# Recognition of a ribosomal protein domain by a helical minibinder

A phenylalanine projects from a helix of the target, close to a second aromatic ring and bordered by lysines. The target is a ribosomal protein eL8/eL30/eS12/Gadd45 domain-containing protein from Eubacteriales, and its designed partner is a 91-residue minibinder. All structures and changes in binding described here are computed, not measured.

Target sequence: MENNLLAFIGLMKKAGSLAIGGENAYDAARTHKARLMVLAQNAGDNTMGQAQAVAKQYQVPHITLPCSKEELGGALGMRECAAFAVTDTGFALSLCRKCQMEETAQALSERLAREKKRKQKKIDRAQGKGAGSHRRKGGI

Starting binder: SEEERRREMERRAEELAEIYRKLSPSKRDDFEDYFVLTLVALDVSPDRAREYYRRYKEDPSPETFASIAREAPGEEAADLLLSIAEKLEDQ

Backbone model:
């Protein structure tokens, strides 16, 4: 019983971490905001093909959930949803783990680690935590 | 390693506390909902999740979050809650 999967998708919407619907998902990929492209198991052939092609073009991983578009719609407050993008790496990783998508989860985990390192380097520089390189104006 | 993961979680707890203290009262009410829902989505019972938030609300410090993290999936929760807090701050 994976009722927690649909609840987690609802949480992602509430947190503003989804681009819902094919057009919004593809725009998120084109603007480098998408971290994961997600498809319903019964997405139509055109939607499936387009979502996968956009994901490949913009190097966004994609998965297909064990959920119908009607079930995803219900979790999102809509009649149906065949595709959406996740725009937050942590949420994308957690979703892949809940669905046991191990290879995709590993790739997202590595991305998340890089994001954390870049953020930490910015914090350290803002706090002046570097080597004691002190530049004197009178170096002449 | 376990020591590197602990230090990373402590840094996240510090960032979260900083943002939480800056949030307006209405944004803190929103954050309460996200805090509880995030922990529930990570398989914490609703009653435990609400107790953890009560504890955090009374003392929103990195130490309080670390105590919660020892009892719950703290590293994953910290990443998700930080993302949410940052979005709330930007509004």
């Amino acid at each position: 019983m994976e009722n927690n999967l649909l609840a987690f998708i609802g949480l992602m919407k509430k947190a503003g971490s989804l681009a819902i619907g094919g057009e919004n998902a593809y725009d998120a990929a084109r603007t480098h905001k998408a971290r994961l492209m997600v498809l319903a198991q019964n997405a139509g052939d055109n939607t499936m093909g387009q979502a996968q092609a956009v994901a490949k073009q913009y190097q966004v991983p994609h998965i297909t959930l064990p959920c119908s578009k009607e079930e995803l719609g219900g979790a999102l407050g809509m009649r149906e949803c065949a595709a959406f993008a996740v725009t937050d790496t942590g949420f994308a990783l957690s979703l892949c783990r809940k669905c046991q998508m191990e290879e995709t989860a590993q790739a997202l985990s590595e991305r998340l680690a890089r994001e954390k390192k870049r953020k930490q380097k910015k914090i350290d520089r803002a706090q002046g935590k570097g080597a004691g390189s002190h530049r004197r104006k009178g170096g002449i | 390693s376990e020591e590197e993961r602990r230090r990373e979680m402590e840094r996240r707890a510090e960032e979260l506390a900083e943002i939480y203290r800056k949030l307006s009262p209405s944004k803190r009410d929103d954050f309460e909902d996200y805090f509880v829902l995030t922990l529930v989505a990570l398989d914490v019972s609703p009653d435990r999740a609400r107790e953890y938030y009560r504890r955090y609300k009374e003392d929103p410090s990195p130490e309080t979050f670390a105590s919660i993290a020892r009892e719950a999936p703290g590293e994953e929760a910290a990443d998700l809650l930080l993302s949410i807090a940052e979005k709330l701050e930007d509004q």

That phenylalanine is target F91. From binder helix 5, L80 and I84 rest against it, while D79 and E86 pair with target K116 and K119. From helix 2, Y34 and L37 lie along target K14, and A41 meets the other ring, target F8. Below, residues belong to the binder unless identified as the target's.

## 1. Position 37

The predicted effect of L to E at position 37 on binding, judged against the starting design, is a large improvement. Leucine offers target K14 only a nonpolar surface, whereas glutamate forms a salt bridge with it. This charge pairing apparently outweighs the hydrogen bonds lost from D43 to target N4 and from K87 to target S17. The variant becomes the best design so far.

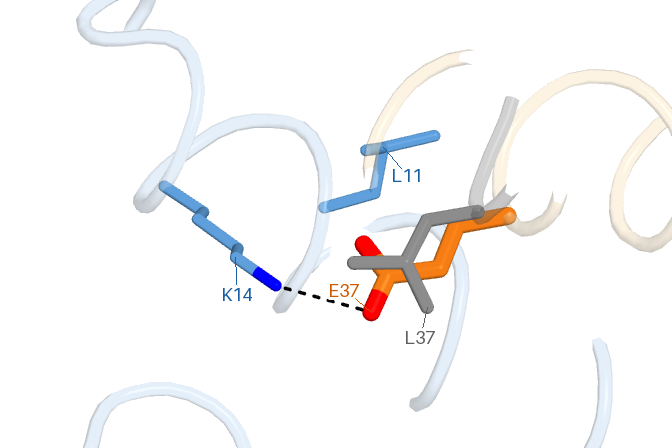
L to E at position 37 beside target L11 and K14, with the old side chain gray, the new one orange and target residues blue. In every panel, a dashed line is a polar contact in that particular model; the text follows the consensus of the predictions, so the two can differ.

## 2. Positions 37 and 76

E to F at position 37 with E to N at position 76 is predicted to be very unfavorable for binding. The binder cannot be placed reliably, so its new contacts are unknown. A likely cause is the removal of the charges that pair E37 with target K14 and E76, on helix 5, with target R97. Both glutamates stay.

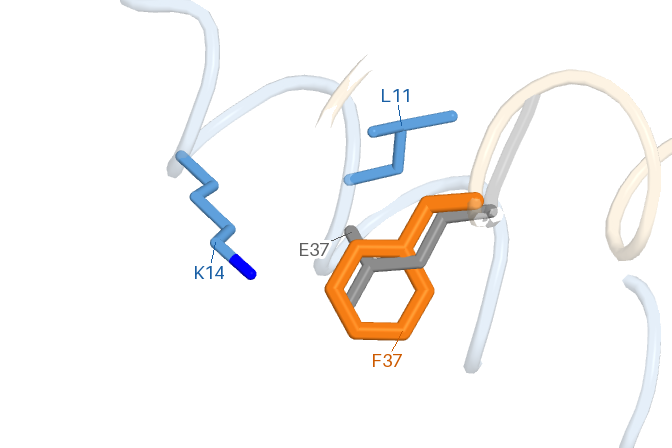
E to F at position 37 near target L11 and K14, with the variant laid onto the earlier design's pose.

## 3. Positions 41 and 80

With the best design so far as the baseline, A to S at position 41 plus L to M at position 80 leaves predicted affinity about level. Serine preserves alanine's contact with target F8 and its backbone hydrogen bond to target K98. Methionine still touches both aromatic rings, exchanging target G90 for target S94. These conservative replacements seem to do much the same job, and neither is kept.

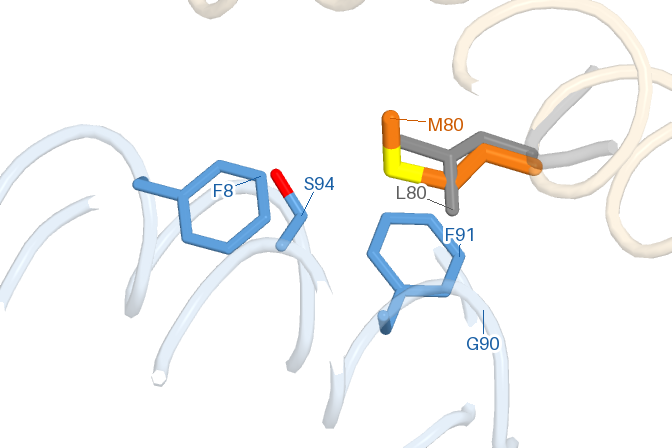
L to M at position 80 among target F8, G90, F91 and S94.

## 4. Positions 11 and 86

The computed effect on binding of R to V at position 11 and E to M at position 86 is negative. On helix 1, valine loses arginine's hydrogen bond to target Q120 and only grazes that residue. Methionine gives up the salt bridge to target K119, while Y34 and K87 lose touch with target A15. Any of these losses could contribute, and the variant is set aside.

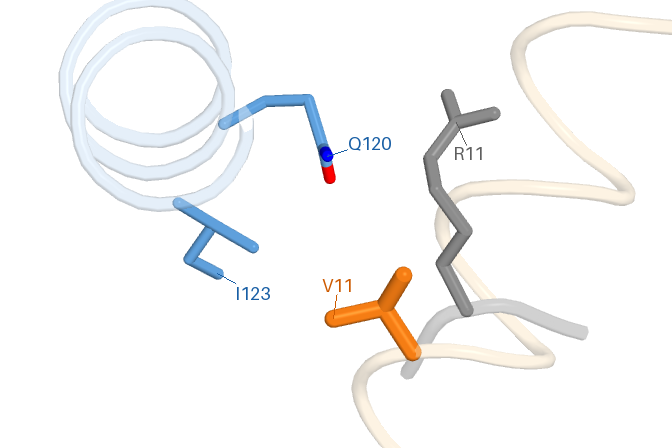
R to V at position 11 beside target Q120 and I123.

## 5. Positions 37, 42, 75 and 80

Introduced together, E to D at position 37, L to M at position 42, E to S at position 75 and L to H at position 80 produce a large predicted loss in binding. No dependable arrangement of the complex emerges. L42 and E75 were only brushing the target, so suspicion falls on the shortened acid facing target K14 and on polar histidine in leucine's place by the aromatic rings. None is retained.

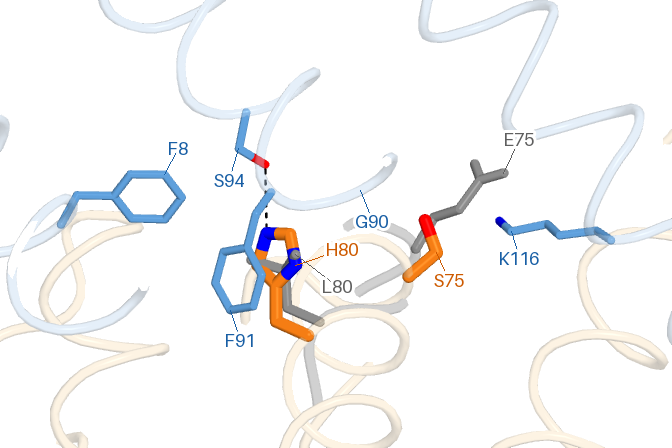
L to H at position 80 and E to S at position 75, with target F8, F91 and K116.

## 6. Positions 79 and 83

Judged against the best design so far, the effect of D to E at position 79 and S to G at position 83 is a large reduction in predicted binding. E79 keeps the salt bridge to target K116 and also reaches target L112. Glycine loses serine's hydrogen bond to target D88 and may loosen helix 5, making it the likelier cause. Both mutations are dropped.

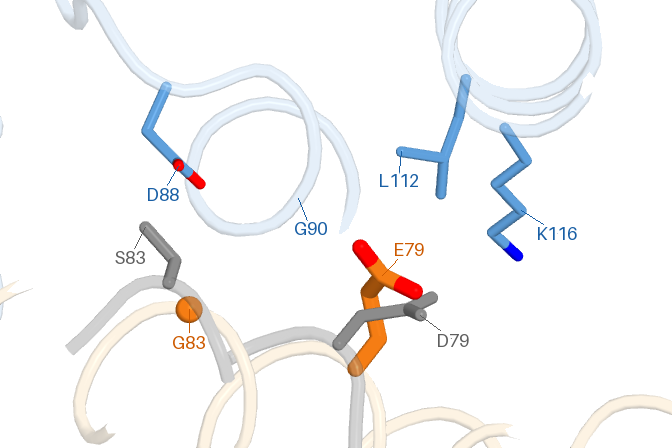
D to E at position 79 and S to G at position 83, with target D88, L112 and K116.

## 7. Positions 8 and 37

E to K at position 8 with E to D at position 37 is modelled as strongly unfavorable for binding. Aspartate still pairs with target K14, though K87 loses its hydrogen bond to the backbone of target A15. On helix 1, E8 was only marginally touching target K116, and K8 finds no stable partner. The contacts hardly explain so large a loss, although repulsion from target K116 or a strained, shorter bridge is possible. The variant is discarded.

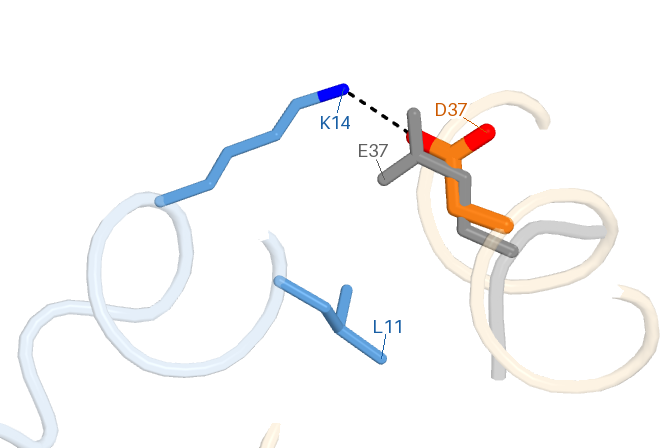
E to D at position 37 beside target L11 and K14.

## 8. Positions 67 and 87

Relative to the best design so far, S to A at position 67 plus K to N at position 87 raises predicted affinity. Position 67, on helix 4, has no lasting target contact in either form. K87 hydrogen-bonds to the backbone of target A15 and G16, and asparagine keeps only the former partner. The contacts do not account for the gain, though alanine may stabilize its helix. Both mutations are carried forward.

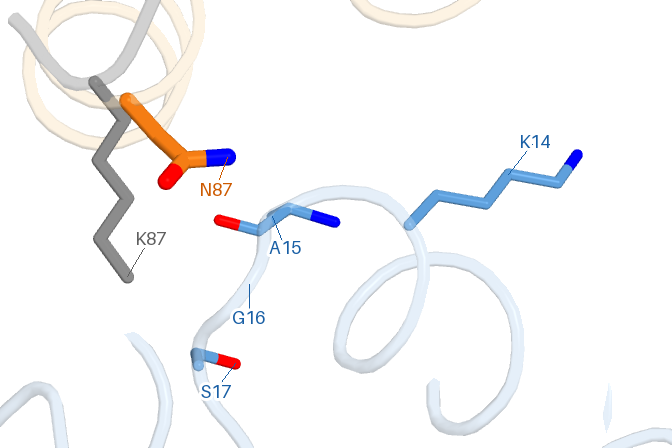
K to N at position 87 beside target A15, G16 and S17.

## 9. Positions 34, 80, 82 and 86

The expected effect on binding of Y to W at position 34, L to E at position 80, L to K at position 82 and E to R at position 86 is strongly negative. The binder's placement becomes uncertain. Plausibly, a charge at 80 suits the aromatic patch poorly, K82 and R86 repel target K119, or tryptophan crowds target K14. These causes cannot be separated, and nothing is kept.

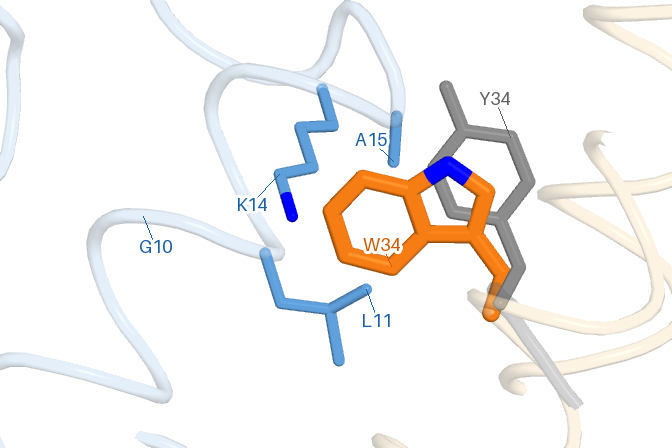
Y to W at position 34 near target L11, K14 and A15, with the variant superimposed on the earlier design's pose.

## 10. Positions 11 and 41

Introduced into the best design so far, R to F at position 11 and A to S at position 41 produce a loss in predicted binding. Phenylalanine settles against target Q120, which arginine now scarcely reaches, and serine reproduces alanine's contacts. Y34 loses its contact with target L11, but little else explains the decline. Neither mutation is adopted.

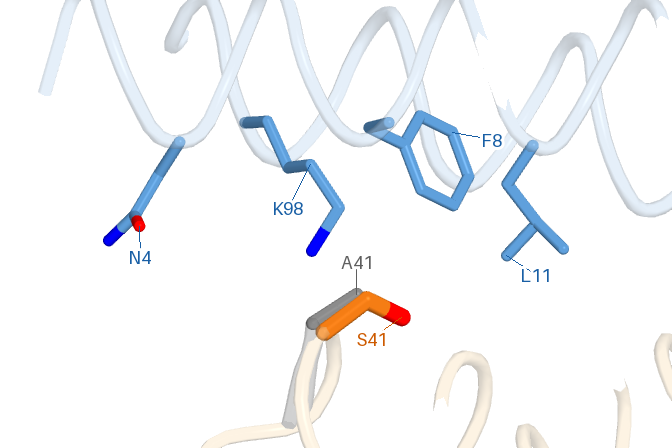
A to S at position 41 among target N4, F8, L11 and K98.

## 11. Positions 34, 79, 80 and 87

The effect of Y to M at position 34, D to Q at position 79, L to Q at position 80 and N to F at position 87 is a reduction in computed binding. M34 and F87 still lie against the target but lose the hydrogen bonds to its backbone at K14 and A15. Q79 trades the salt bridge to target K116 for contact with target L112. Q80 stays on the rings and hydrogen-bonds to target S94, apparently too little compensation. The variant is dropped.

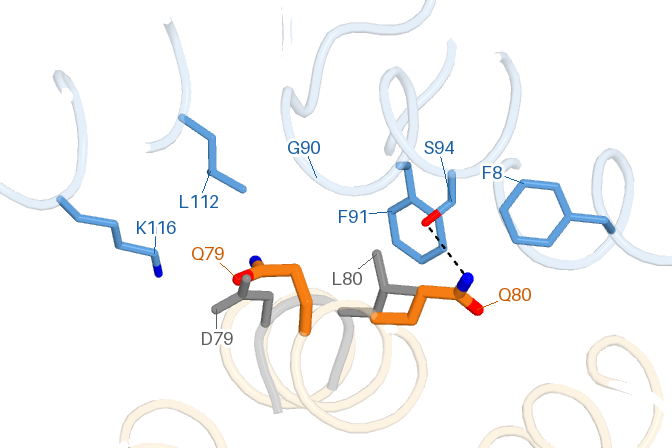
L to Q at position 80 and D to Q at position 79, with target F8, F91, S94, L112 and K116.

## 12. Positions 11 and 57

R to F at position 11 with K to A at position 57 is predicted to be very unfavorable for binding. Phenylalanine again makes fuller contact with target Q120 than arginine does, and neither residue at 57, on helix 3, engages the target steadily. The interface offers no explanation, so an effect on the binder's own fold is possible. Neither mutation is kept.

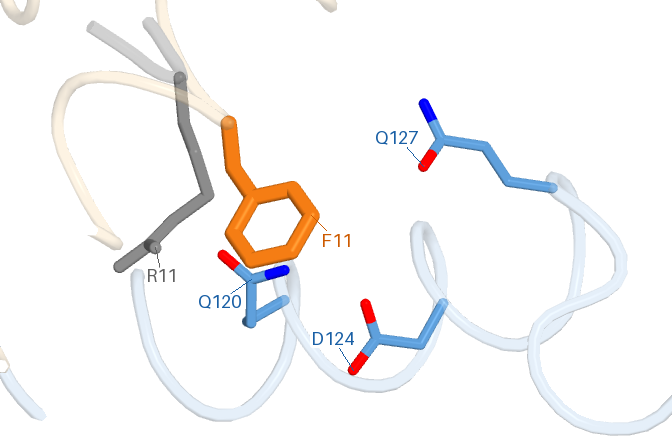
R to F at position 11 near target Q120, D124 and Q127.

## 13. Positions 41 and 82

With the best design so far as the baseline, A to K at position 41 plus L to F at position 82 sharply lowers predicted affinity. The modelled complex is too uncertain to yield contacts. L82 was only skimming target K119, whereas A41 sat against target F8 and K98, where a long, positive side chain would probably meet crowding and repulsion. Both mutations are rejected.

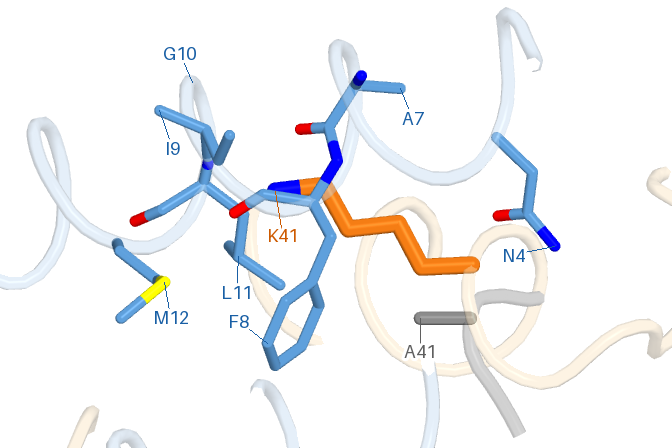
A to K at position 41 near target A7, F8 and L11, with the variant laid onto the earlier design's pose.

## 14. Positions 12, 34, 84 and 90

The predicted effect on binding of R to Q at position 12, Y to L at position 34, I to V at position 84 and D to A at position 90 is positive. On helix 1, glutamine removes a positive charge close to target K116, plausibly easing repulsion. Leucine lies against target K14 and A15 without tyrosine's hydrogen bond. Valine leaves target A15 but stays on target F91, which S83 now touches too. Position 90 has no steady contact either way. No single mutation can be credited, and all four are carried forward.

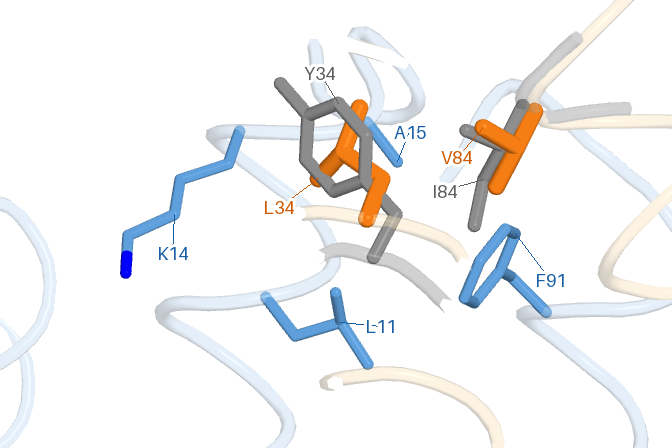
Y to L at position 34 and I to V at position 84, with target L11, K14, A15 and F91.

## 15. Position 41

Introduced alone, A to I at position 41 produces a loss in predicted binding. Isoleucine touches target A7, F8 and L11, but the backbone hydrogen bond to target K98 disappears. L34 also leaves target A15, and L80 leaves target F8, suggesting that the extra bulk props the surfaces apart. Alanine stays.

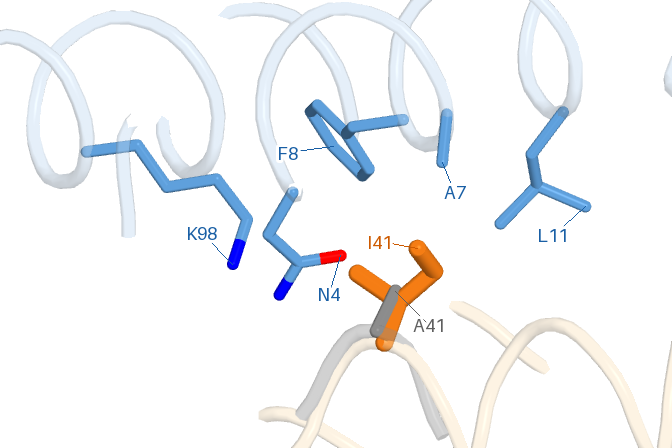
A to I at position 41 among target A7, F8, L11 and K98.

## 16. Position 11

The effect of R to F at position 11 on predicted binding, judged against the best design so far, is roughly neutral. Where arginine grazes target Q120, the ring lies against target K119, Q120 and I123. E4 also gains a salt bridge to target K117, and D79 reaches target L112. The added contacts bring no evident benefit, and arginine stays.

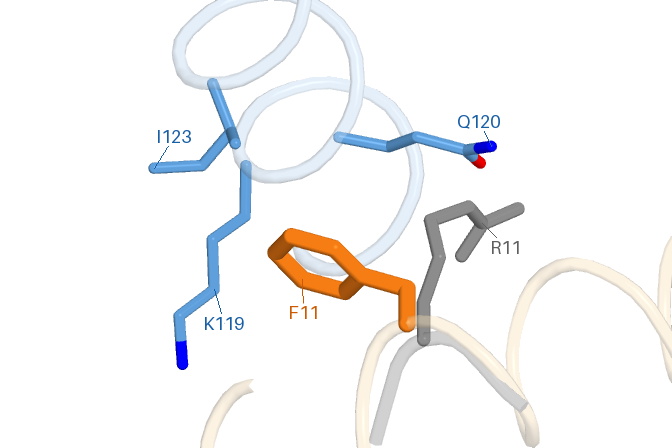
R to F at position 11 beside target K119, Q120 and I123.

## What the target asks of a binder

Variant 14 is the best overall, with a confidently modelled interface and predicted binding far better than the starting design's. It carries Q12, L34, E37, A67, V84, N87 and A90.

Final binder: SEEERRREMERQAEELAEIYRKLSPSKRDDFEDLFVETLVALDVSPDRAREYYRRYKEDPSPETFAAIAREAPGEEAADLLLSVAENLEAQ

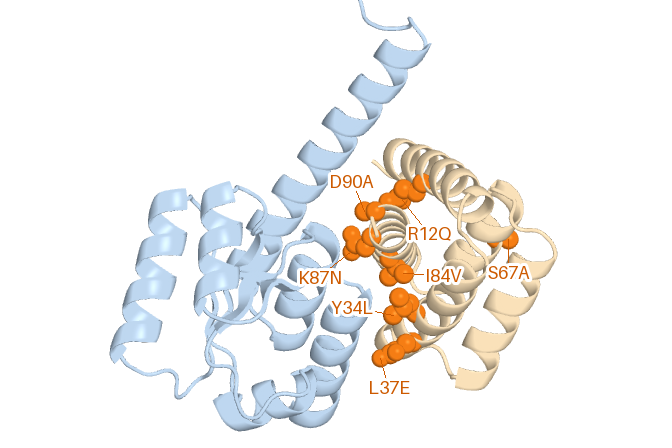
The whole final complex, with the target pale blue, the binder pale orange and side chains that differ from the start as orange spheres.

The predictions favor a nonpolar center of modest size: leucine, or perhaps methionine, at 80 on target F8 and F91, valine at 84 on target F91, and leucine at 34 along target K14 and A15. Position 41 is best kept small, which appears to let its backbone reach target K98.

Around this center they favor acids facing the target's basic residues. Glutamate at 37, paired with target K14, is the only gain traced to a single mutation. E76 pairs with target R97, D79 with target K116, and E15 and E86 with target K119. Serine at 83 and asparagine at 87 supply hydrogen bonds to target D88 and the backbone of target A15, respectively.

The predictions disfavor bulk at 41 and show no reward for an aromatic ring at 11. Less certainly, because those mutations came in groups, they argue against shortening or removing the acid at 37, polar or charged residues at 80, glycine at 83, and positive charges near target K116 and K119.